# Editing a minibinder against a DinB family protein

The target, a DinB family protein from Flavobacteriaceae: MKYVLIIALTLFSLTAVNSQNIISEEEGFTPQVGVLVSMLNDLSNRLERTVKDLDVDAIDYLLDEDANTIGTLIMHLAATEKIYQVYTFEKREFNAEEEKEWGTAMSMGRDAQKKFKGKEVREYLEAFKAVRAKTLQYLKDKDDAWLAQNTMDNNMNHHWAWFHVMEHQSSHLGQILLIKKRIPEK

The starting binder, 67 residues long: MEEFVKLFAKKQETDDPELLQMYRDFLRENYPAAREELKALGYSEDEIFEVLYYRFIAKLMMANGDI

Co-folded model of the target and the binder:
Amino acid sequence: MKYVLIIALTLFSLTAVNSQNIISEEEGFTPQVGVLVSMLNDLSNRLERTVKDLDVDAIDYLLDEDANTIGTLIMHLAATEKIYQVYTFEKREFNAEEEKEWGTAMSMGRDAQKKFKGKEVREYLEAFKAVRAKTLQYLKDKDDAWLAQNTMDNNMNHHWAWFHVMEHQSSHLGQILLIKKRIPEK
Amino acid sequence: MEEFVKLFAKKQETDDPELLQMYRDFLRENYPAAREELKALGYSEDEIFEVLYYRFIAKLMMANGDI
Repeated sequence: MKYVLIIALTLFSLTAVNSQNIISEEEGFTPQVGVLVSMLNDLSNRLERTVKDLDVDAIDYLLDEDANTIGTLIMHLAATEKIYQVYTFEKREFNAEEEKEWGTAMSMGRDAQKKFKGKEVREYLEAFKAVRAKTLQYLKDKDDAWLAQNTMDNNMNHHWAWFHVMEHQSSHLGQILLIKKRIPEK
Repeated sequence: MEEFVKLFAKKQETDDPELLQMYRDFLRENYPAAREELKALGYSEDEIFEVLYYRFIAKLMMANGDI
């Protein structure tokens, strides 16, 4: 009886790990921060899975001459997350060096089309992942009370700000998926 | 300062008087201090324009919920 139950639980656990979509309270965080981290990790994995096998021509593909490329959209996700890192964790706006580094990705458009062209997808993903890693590092020092606190301008709280980062990333992931469906078959 | 407004209008491809006035107001408040700081760091006038351009655009995009 006891031996059969142990075997059944072990088999169920292995099967569950292989096929589940789970948002959890990540270890090492307070409950709401942990859920935020779990959702951020899910989005990062989905973005990488979506784009990792695209070649340079696919990453540079234009729906029309004014469109953003997949490369621009990946860099835009990184730049927007960087803005919210500085705004919520450092309680300041970008300095001049950050504006110079991230401004083109933030604003997108024709300048971004030129700047983010002819590069392998790994370069864009490394930039996104580096920004995400810093977000997770910042969050290690925060708790659920911090999420409830307002930002420095009192126009949102930190929880809303980081929900908005995720929502914004999900919206642009939808745009990336739309572009992928339009890329001509090889 | 008016040269930056002309450059902004060209880069944005706009003649919207409300937007241009918002940018003028932003420059009036921010340009003197930013120019002093950025010139001391070795930035050219073109680089100062780009820094202030992106600062303004980020504020506008955040206010609109675009980022």

The site is a mostly helical surface where the target's nonpolar Ala96 and Met106 lie among charged residues: Glu93, Glu99, Lys100 and Asp111. The binder lays helix 3 across it, while its C-terminal tail reaches the target's Thr80, Tyr84, His164 and His168.

All structures and outcomes here are computed predictions, not measurements. Each step is compared with the reference, the best design so far. Edits are always to the binder.

## Step 1: V51P

Val51, in helix 3, rests against the target's Ala96 and Glu99. Proline here is predicted to be very harmful, leaving no reliable binding pose. It lacks a backbone amide hydrogen and probably disturbs the helix.

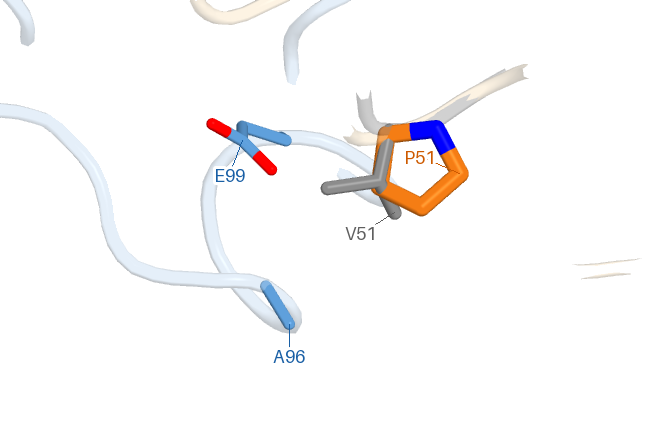
V51P beside target Ala96 and Glu99, with the old side chain gray, the new one orange and target residues blue. Here and below, any dashes link polar atoms that lie close in one sampled model; some don't hold up in repeat predictions, and the text doesn't count them.

## Step 2: Y43I, V51P

The same proline comes with an edit to Tyr43, a loop residue touching target Ala96. The pair is predicted to be harmful, and the binder's placement is uncertain. Helix disruption is again plausible.

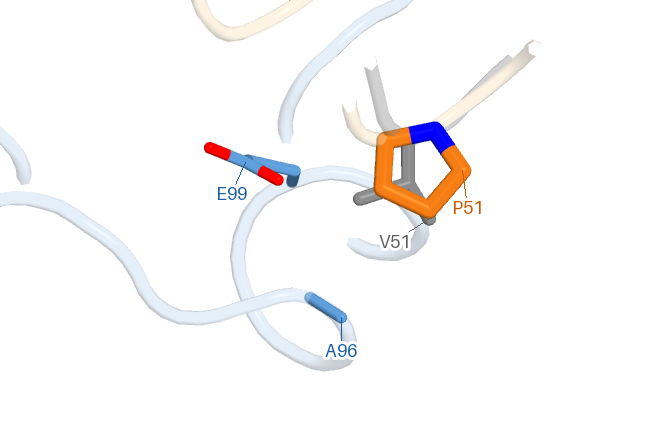
V51P with target Ala96 and Glu99.

## Step 3: L38M, E47D, Y54R, I67V

Leu38 grazes target Ala96, and Glu47 forms a salt bridge with target Lys100. Tyr54 covers target Glu99, Gly103, Thr104, Met106 and Ser107, while Ile67 meets target Thr80 and Met106. Together the edits are predicted to be very harmful. No dependable pose shows which is responsible.

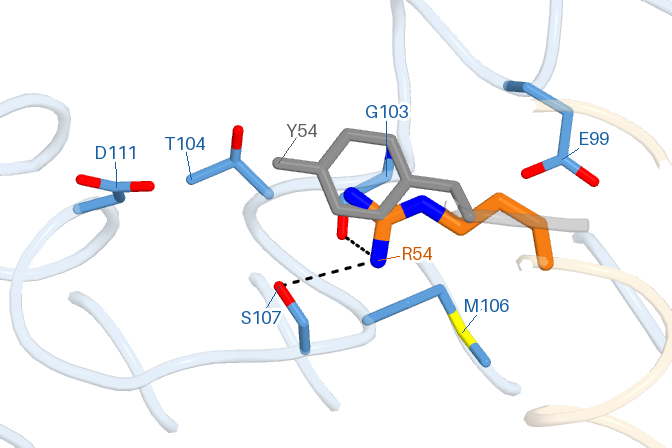
Y54R near target Glu99, Gly103 and Met106.

## Step 4: Y43L

This edit isolates loop residue Tyr43, which leans on target Ala96. The model finds it very harmful and cannot place the binder confidently. Leucine is still hydrophobic, so tyrosine's ring or hydroxyl may matter.

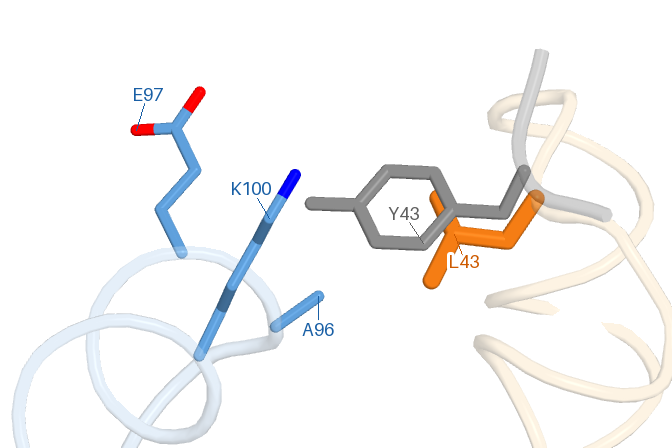
Y43L beside target Ala96, Glu97 and Lys100.

## Step 5: Q21K, Y54F, I57K, M61F

Gln21, in helix 2, has no lasting target contact, whereas Tyr54, Ile57 and Met61 all touch target Met106. The prediction is very harmful, with no settled pose. Placing lysine against nonpolar methionine could be costly, but no edit is isolated.

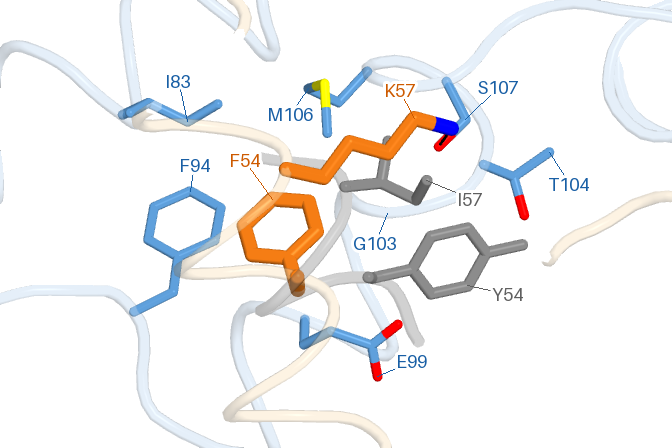
Y54F and I57K near target Gly103, Met106 and Ser107.

## Step 6: Y43E, R55M, A58L, K59L

Tyr43, Arg55 and Ala58 contact target Ala96, Glu99 and Met106 respectively, and Lys59 pairs with target Glu93. This set is predicted to be very harmful, and its contacts are unresolved. A more negative binder may suit these glutamates poorly.

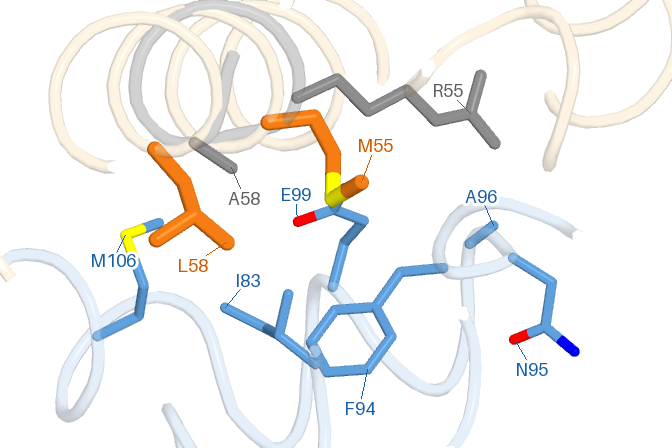
R55M and A58L, overlaid on the reference pose, near target Glu99 and Met106.

## Step 7: Y54H, G65S

Tyr54 hydrogen-bonds to target Thr104, and Gly65, in the tail, brushes target His164. Replacing both is predicted to be harmful. No clear pose emerges; histidine's smaller, more polar ring may cover the surface less well, or the tail may need glycine's flexibility.

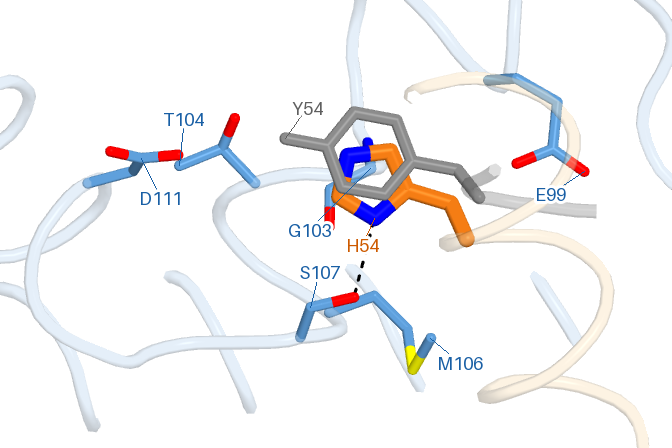
Y54H beside target Gly103, Thr104 and Met106.

## Step 8: K11M, A58V, K59Y, M61L

Lys11 and Lys59 form salt bridges with target Asp111 and Glu93, while Ala58 and Met61 meet target Met106. The computed effect is very harmful, without a trustworthy pose. Removing both positive charges is one possible cause.

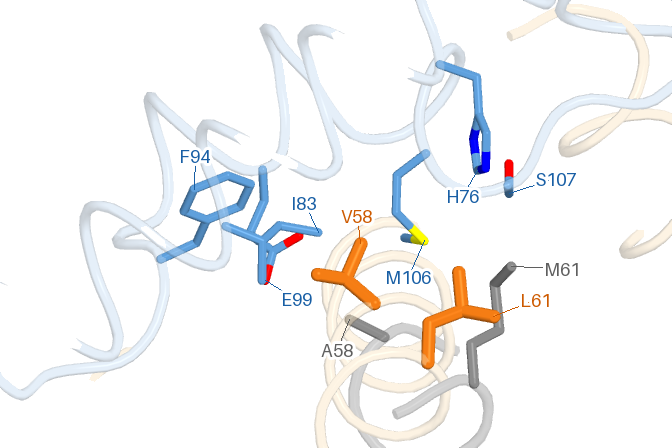
M61L and A58V, overlaid on the reference pose, near target Ile83 and Met106.

## Step 9: L38K, Y43F, V51Y, Y54K

Leu38, Tyr43 and Val51 gather around target Ala96, and Tyr54 lies over target Gly103. These edits are predicted to be very harmful. Placement is uncertain, so crowding at position 51 and ring loss at 54 remain guesses.

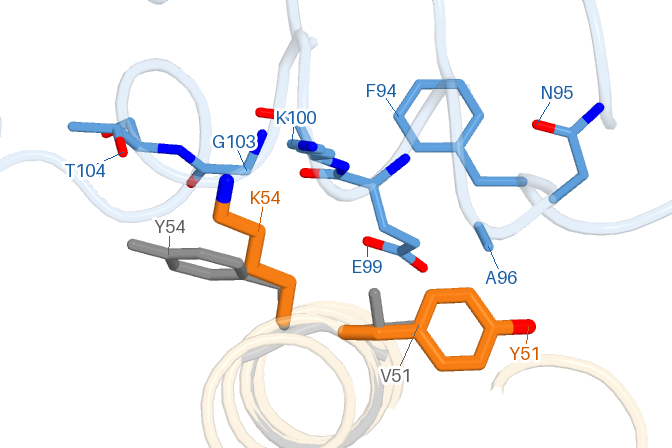
Y54K and V51Y, overlaid on the reference pose, near target Ala96, Glu99 and Gly103.

## Step 10: I67Q

The terminal Ile67 nestles against target Thr80 and Met106, its backbone hydrogen-bonding to target Tyr84 and His164. Glutamine is predicted to be very harmful and yields no reliable pose. A polar amide probably anchors the tail less well than a hydrocarbon.

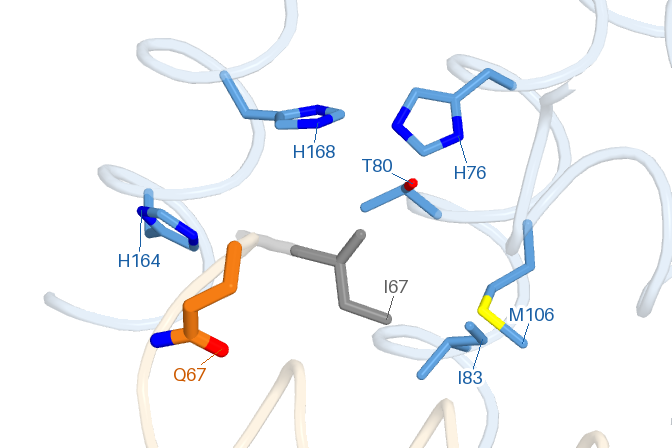
I67Q, overlaid on the reference pose, near target Thr80, Met106 and His164.

## Step 11: D46E, Y54R

Asp46, in helix 3, makes no steady contact; Tyr54 spans the patch around target Gly103. The pair is predicted to be harmful, leaving the interface undefined. The lost ring seems the likelier cause.

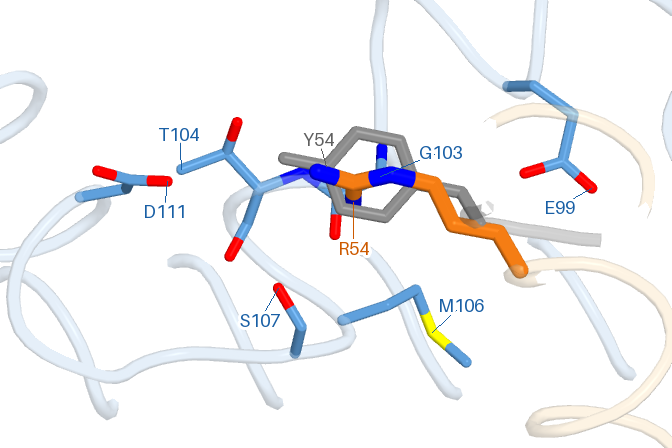
Y54R with target Gly103, Thr104 and Met106.

## Step 12: Y54R

Now Tyr54 alone changes over that patch. Arginine is predicted to be harmful by itself, again without a convincing pose. Target Gly103 has no side chain, and a flat ring probably fits over it better than a flexible, charged chain.

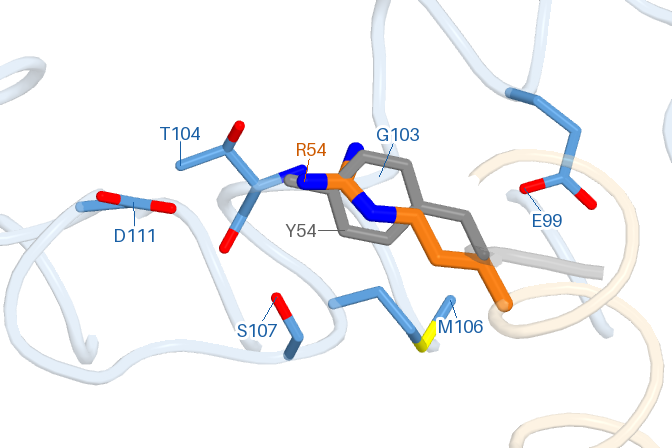
Y54R beside target Glu99, Gly103 and Ser107.

## Step 13: Y43K, Y54K, I57H, M61N

Tyr43 touches target Ala96, and Tyr54, Ile57 and Met61 flank target Met106. The model judges the combination very harmful and offers no firm placement. Making so many packing residues polar or charged likely erodes hydrophobic contact.

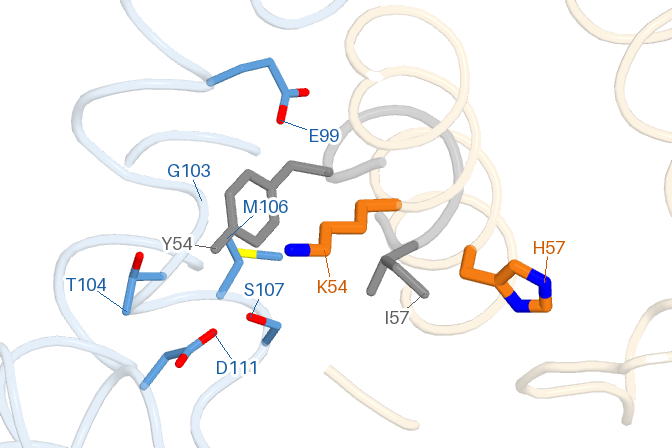
Y54K and I57H near target Gly103, Met106 and Ser107.

## Step 14: K11E

Lys11, in helix 1, pairs with target Asp111. Reversing its charge is predicted to be very harmful. The pose becomes uncertain, plausibly because repulsion replaces attraction.

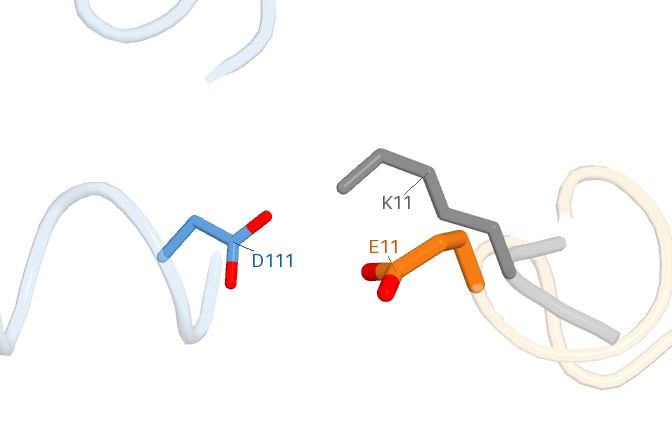
K11E beside target Asp111.

## Step 15: Y54L, R55N, K59R, I67S

Tyr54 and Arg55 touch target Glu99, Lys59 bridges to target Glu93, and Ile67 meets target Thr80 and Met106. The predicted result is very harmful, with no dependable pose. A polar residue at 67 echoes step 10, though any of these edits could contribute.

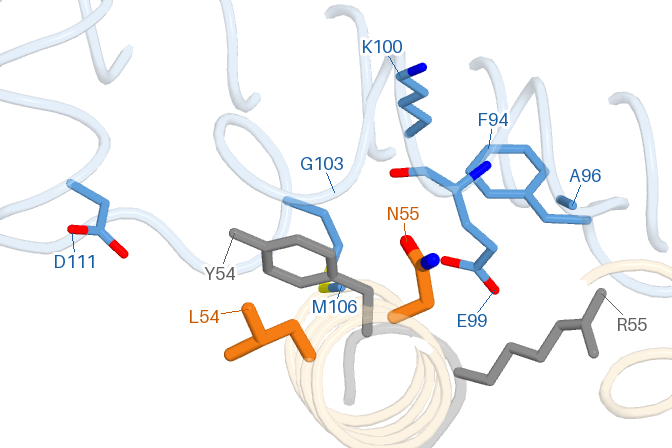
Y54L and R55N, overlaid on the reference pose, near target Glu99 and Met106.

## Step 16: A58R

Ala58, in helix 3, offers only a methyl group to target Met106. Arginine is predicted to be helpful, and this design replaces the starting one as the reference.

Arg58 keeps that contact, reaches target Ile83 and Phe94, and forms salt bridges with target Glu93 and Glu99. Its hydrocarbon stem and charged tip probably suit this mix of nonpolar and acidic neighbors.

Elsewhere, Tyr43 gains a hydrogen bond to target Glu97, Val51 meets target Lys100, and Gln12 touches target Asp111. Lys11 loses its salt bridge, and packing lapses between Tyr54 and target Ser107 and between Arg55 and target Glu99.

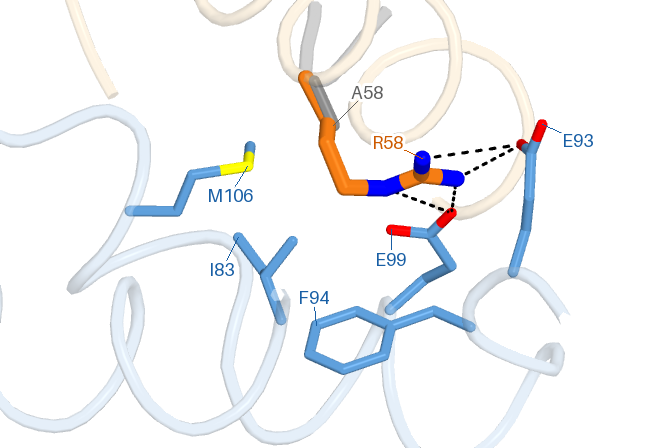
A58R among target Ile83, Glu93, Phe94, Glu99 and Met106.

## Step 17: E50K, R55K

In the new reference's helix 3, Glu50 skims target Lys100 and Arg55 has a salt bridge with target Glu99. The two edits are predicted to be helpful, and both are carried forward.

Lys50 makes no steady contact, and Lys55 only grazes target Glu93 and Glu99. Lys11 regains its bridge to target Asp111 as Gln12 lets go, and Val51 loses target Glu99. These contacts do not clearly explain the gain.

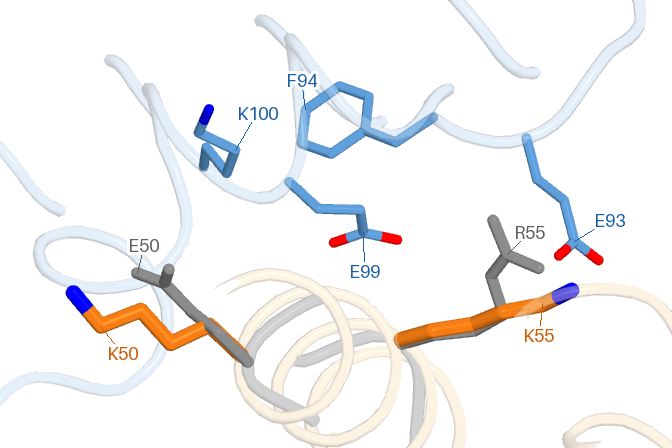
R55K and E50K near target Glu93, Glu99 and Lys100.

## Step 18: Q12A, Q21K, K50E, Y54F

Gln12, Gln21 and Lys50 have no lasting target contacts; Tyr54 covers the patch around target Gly103 and hydrogen-bonds to target Thr104. The set is predicted to be helpful and becomes the reference.

Phe54 still lies against target Glu99, Gly103, Thr104 and Met106 without the hydrogen bond, suggesting that the ring matters more than the hydroxyl. Ala12 and Lys21 make no steady contact, the restored Glu50 brushes target Lys100, and Val51 regains target Glu99. No single edit can take the credit. Q21K and Y54F also appear in step 5, so the harm there probably reflects their companions or the different background.

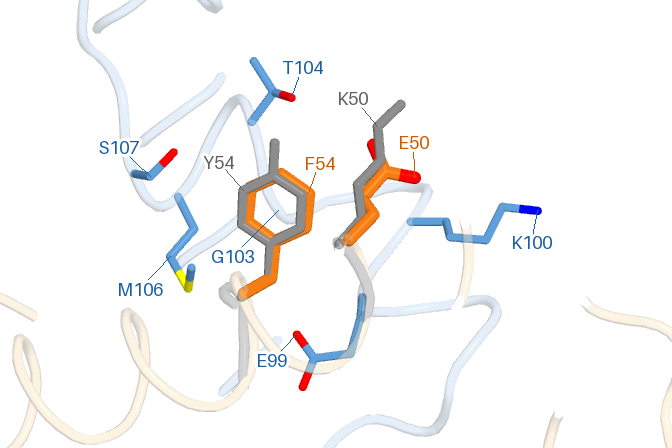
Y54F and K50E near target Lys100, Gly103, Thr104 and Met106.

## The resulting design: Q12A, Q21K, Y54F, R55K, A58R

The design from step 18 is the best overall. It is predicted to be far better than the start, with a confidently modelled interface.

Its sequence: MEEFVKLFAKKAETDDPELLKMYRDFLRENYPAAREELKALGYSEDEIFEVLYFKFIRKLMMANGDI

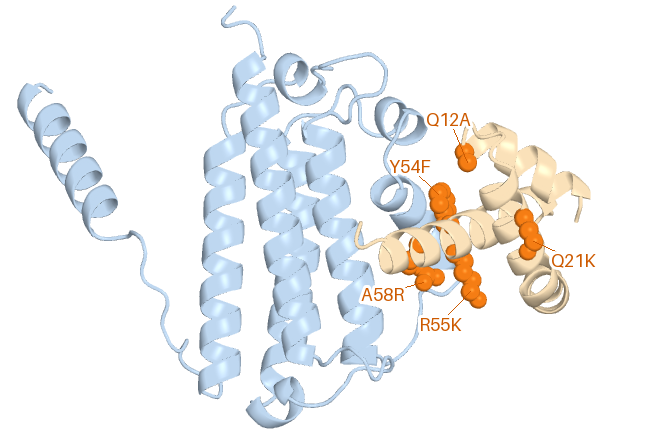
The final complex, with the target pale blue, the binder pale orange and side chains that differ from the start as orange spheres.

## What this target wants from a binder

The predictions favor an unbroken helix 3 that combines nonpolar packing with complementary charge. Arginine at 58, the only gain traced to a single edit, reaches both the target's hydrophobic residues and its Glu93 and Glu99. Around it, the favored design has phenylalanine or tyrosine at 54 over target Gly103, valine at 51 against target Ala96, isoleucine at 57 against target Met106, and methionine at 62 against target Tyr84.

At the edges, the models favor tyrosine at 43 and a hydrophobic residue such as isoleucine at 67. The binder's Lys11, Glu47 and Lys59 complement the target's Asp111, Lys100 and Glu93.

Single edits argue against proline at 51, leucine at 43, arginine at 54, glutamine at 67 and glutamate at 11. Combined edits suggest, less firmly, avoiding polar replacements at 57 and 61 and the loss of positive charge facing the target's glutamates.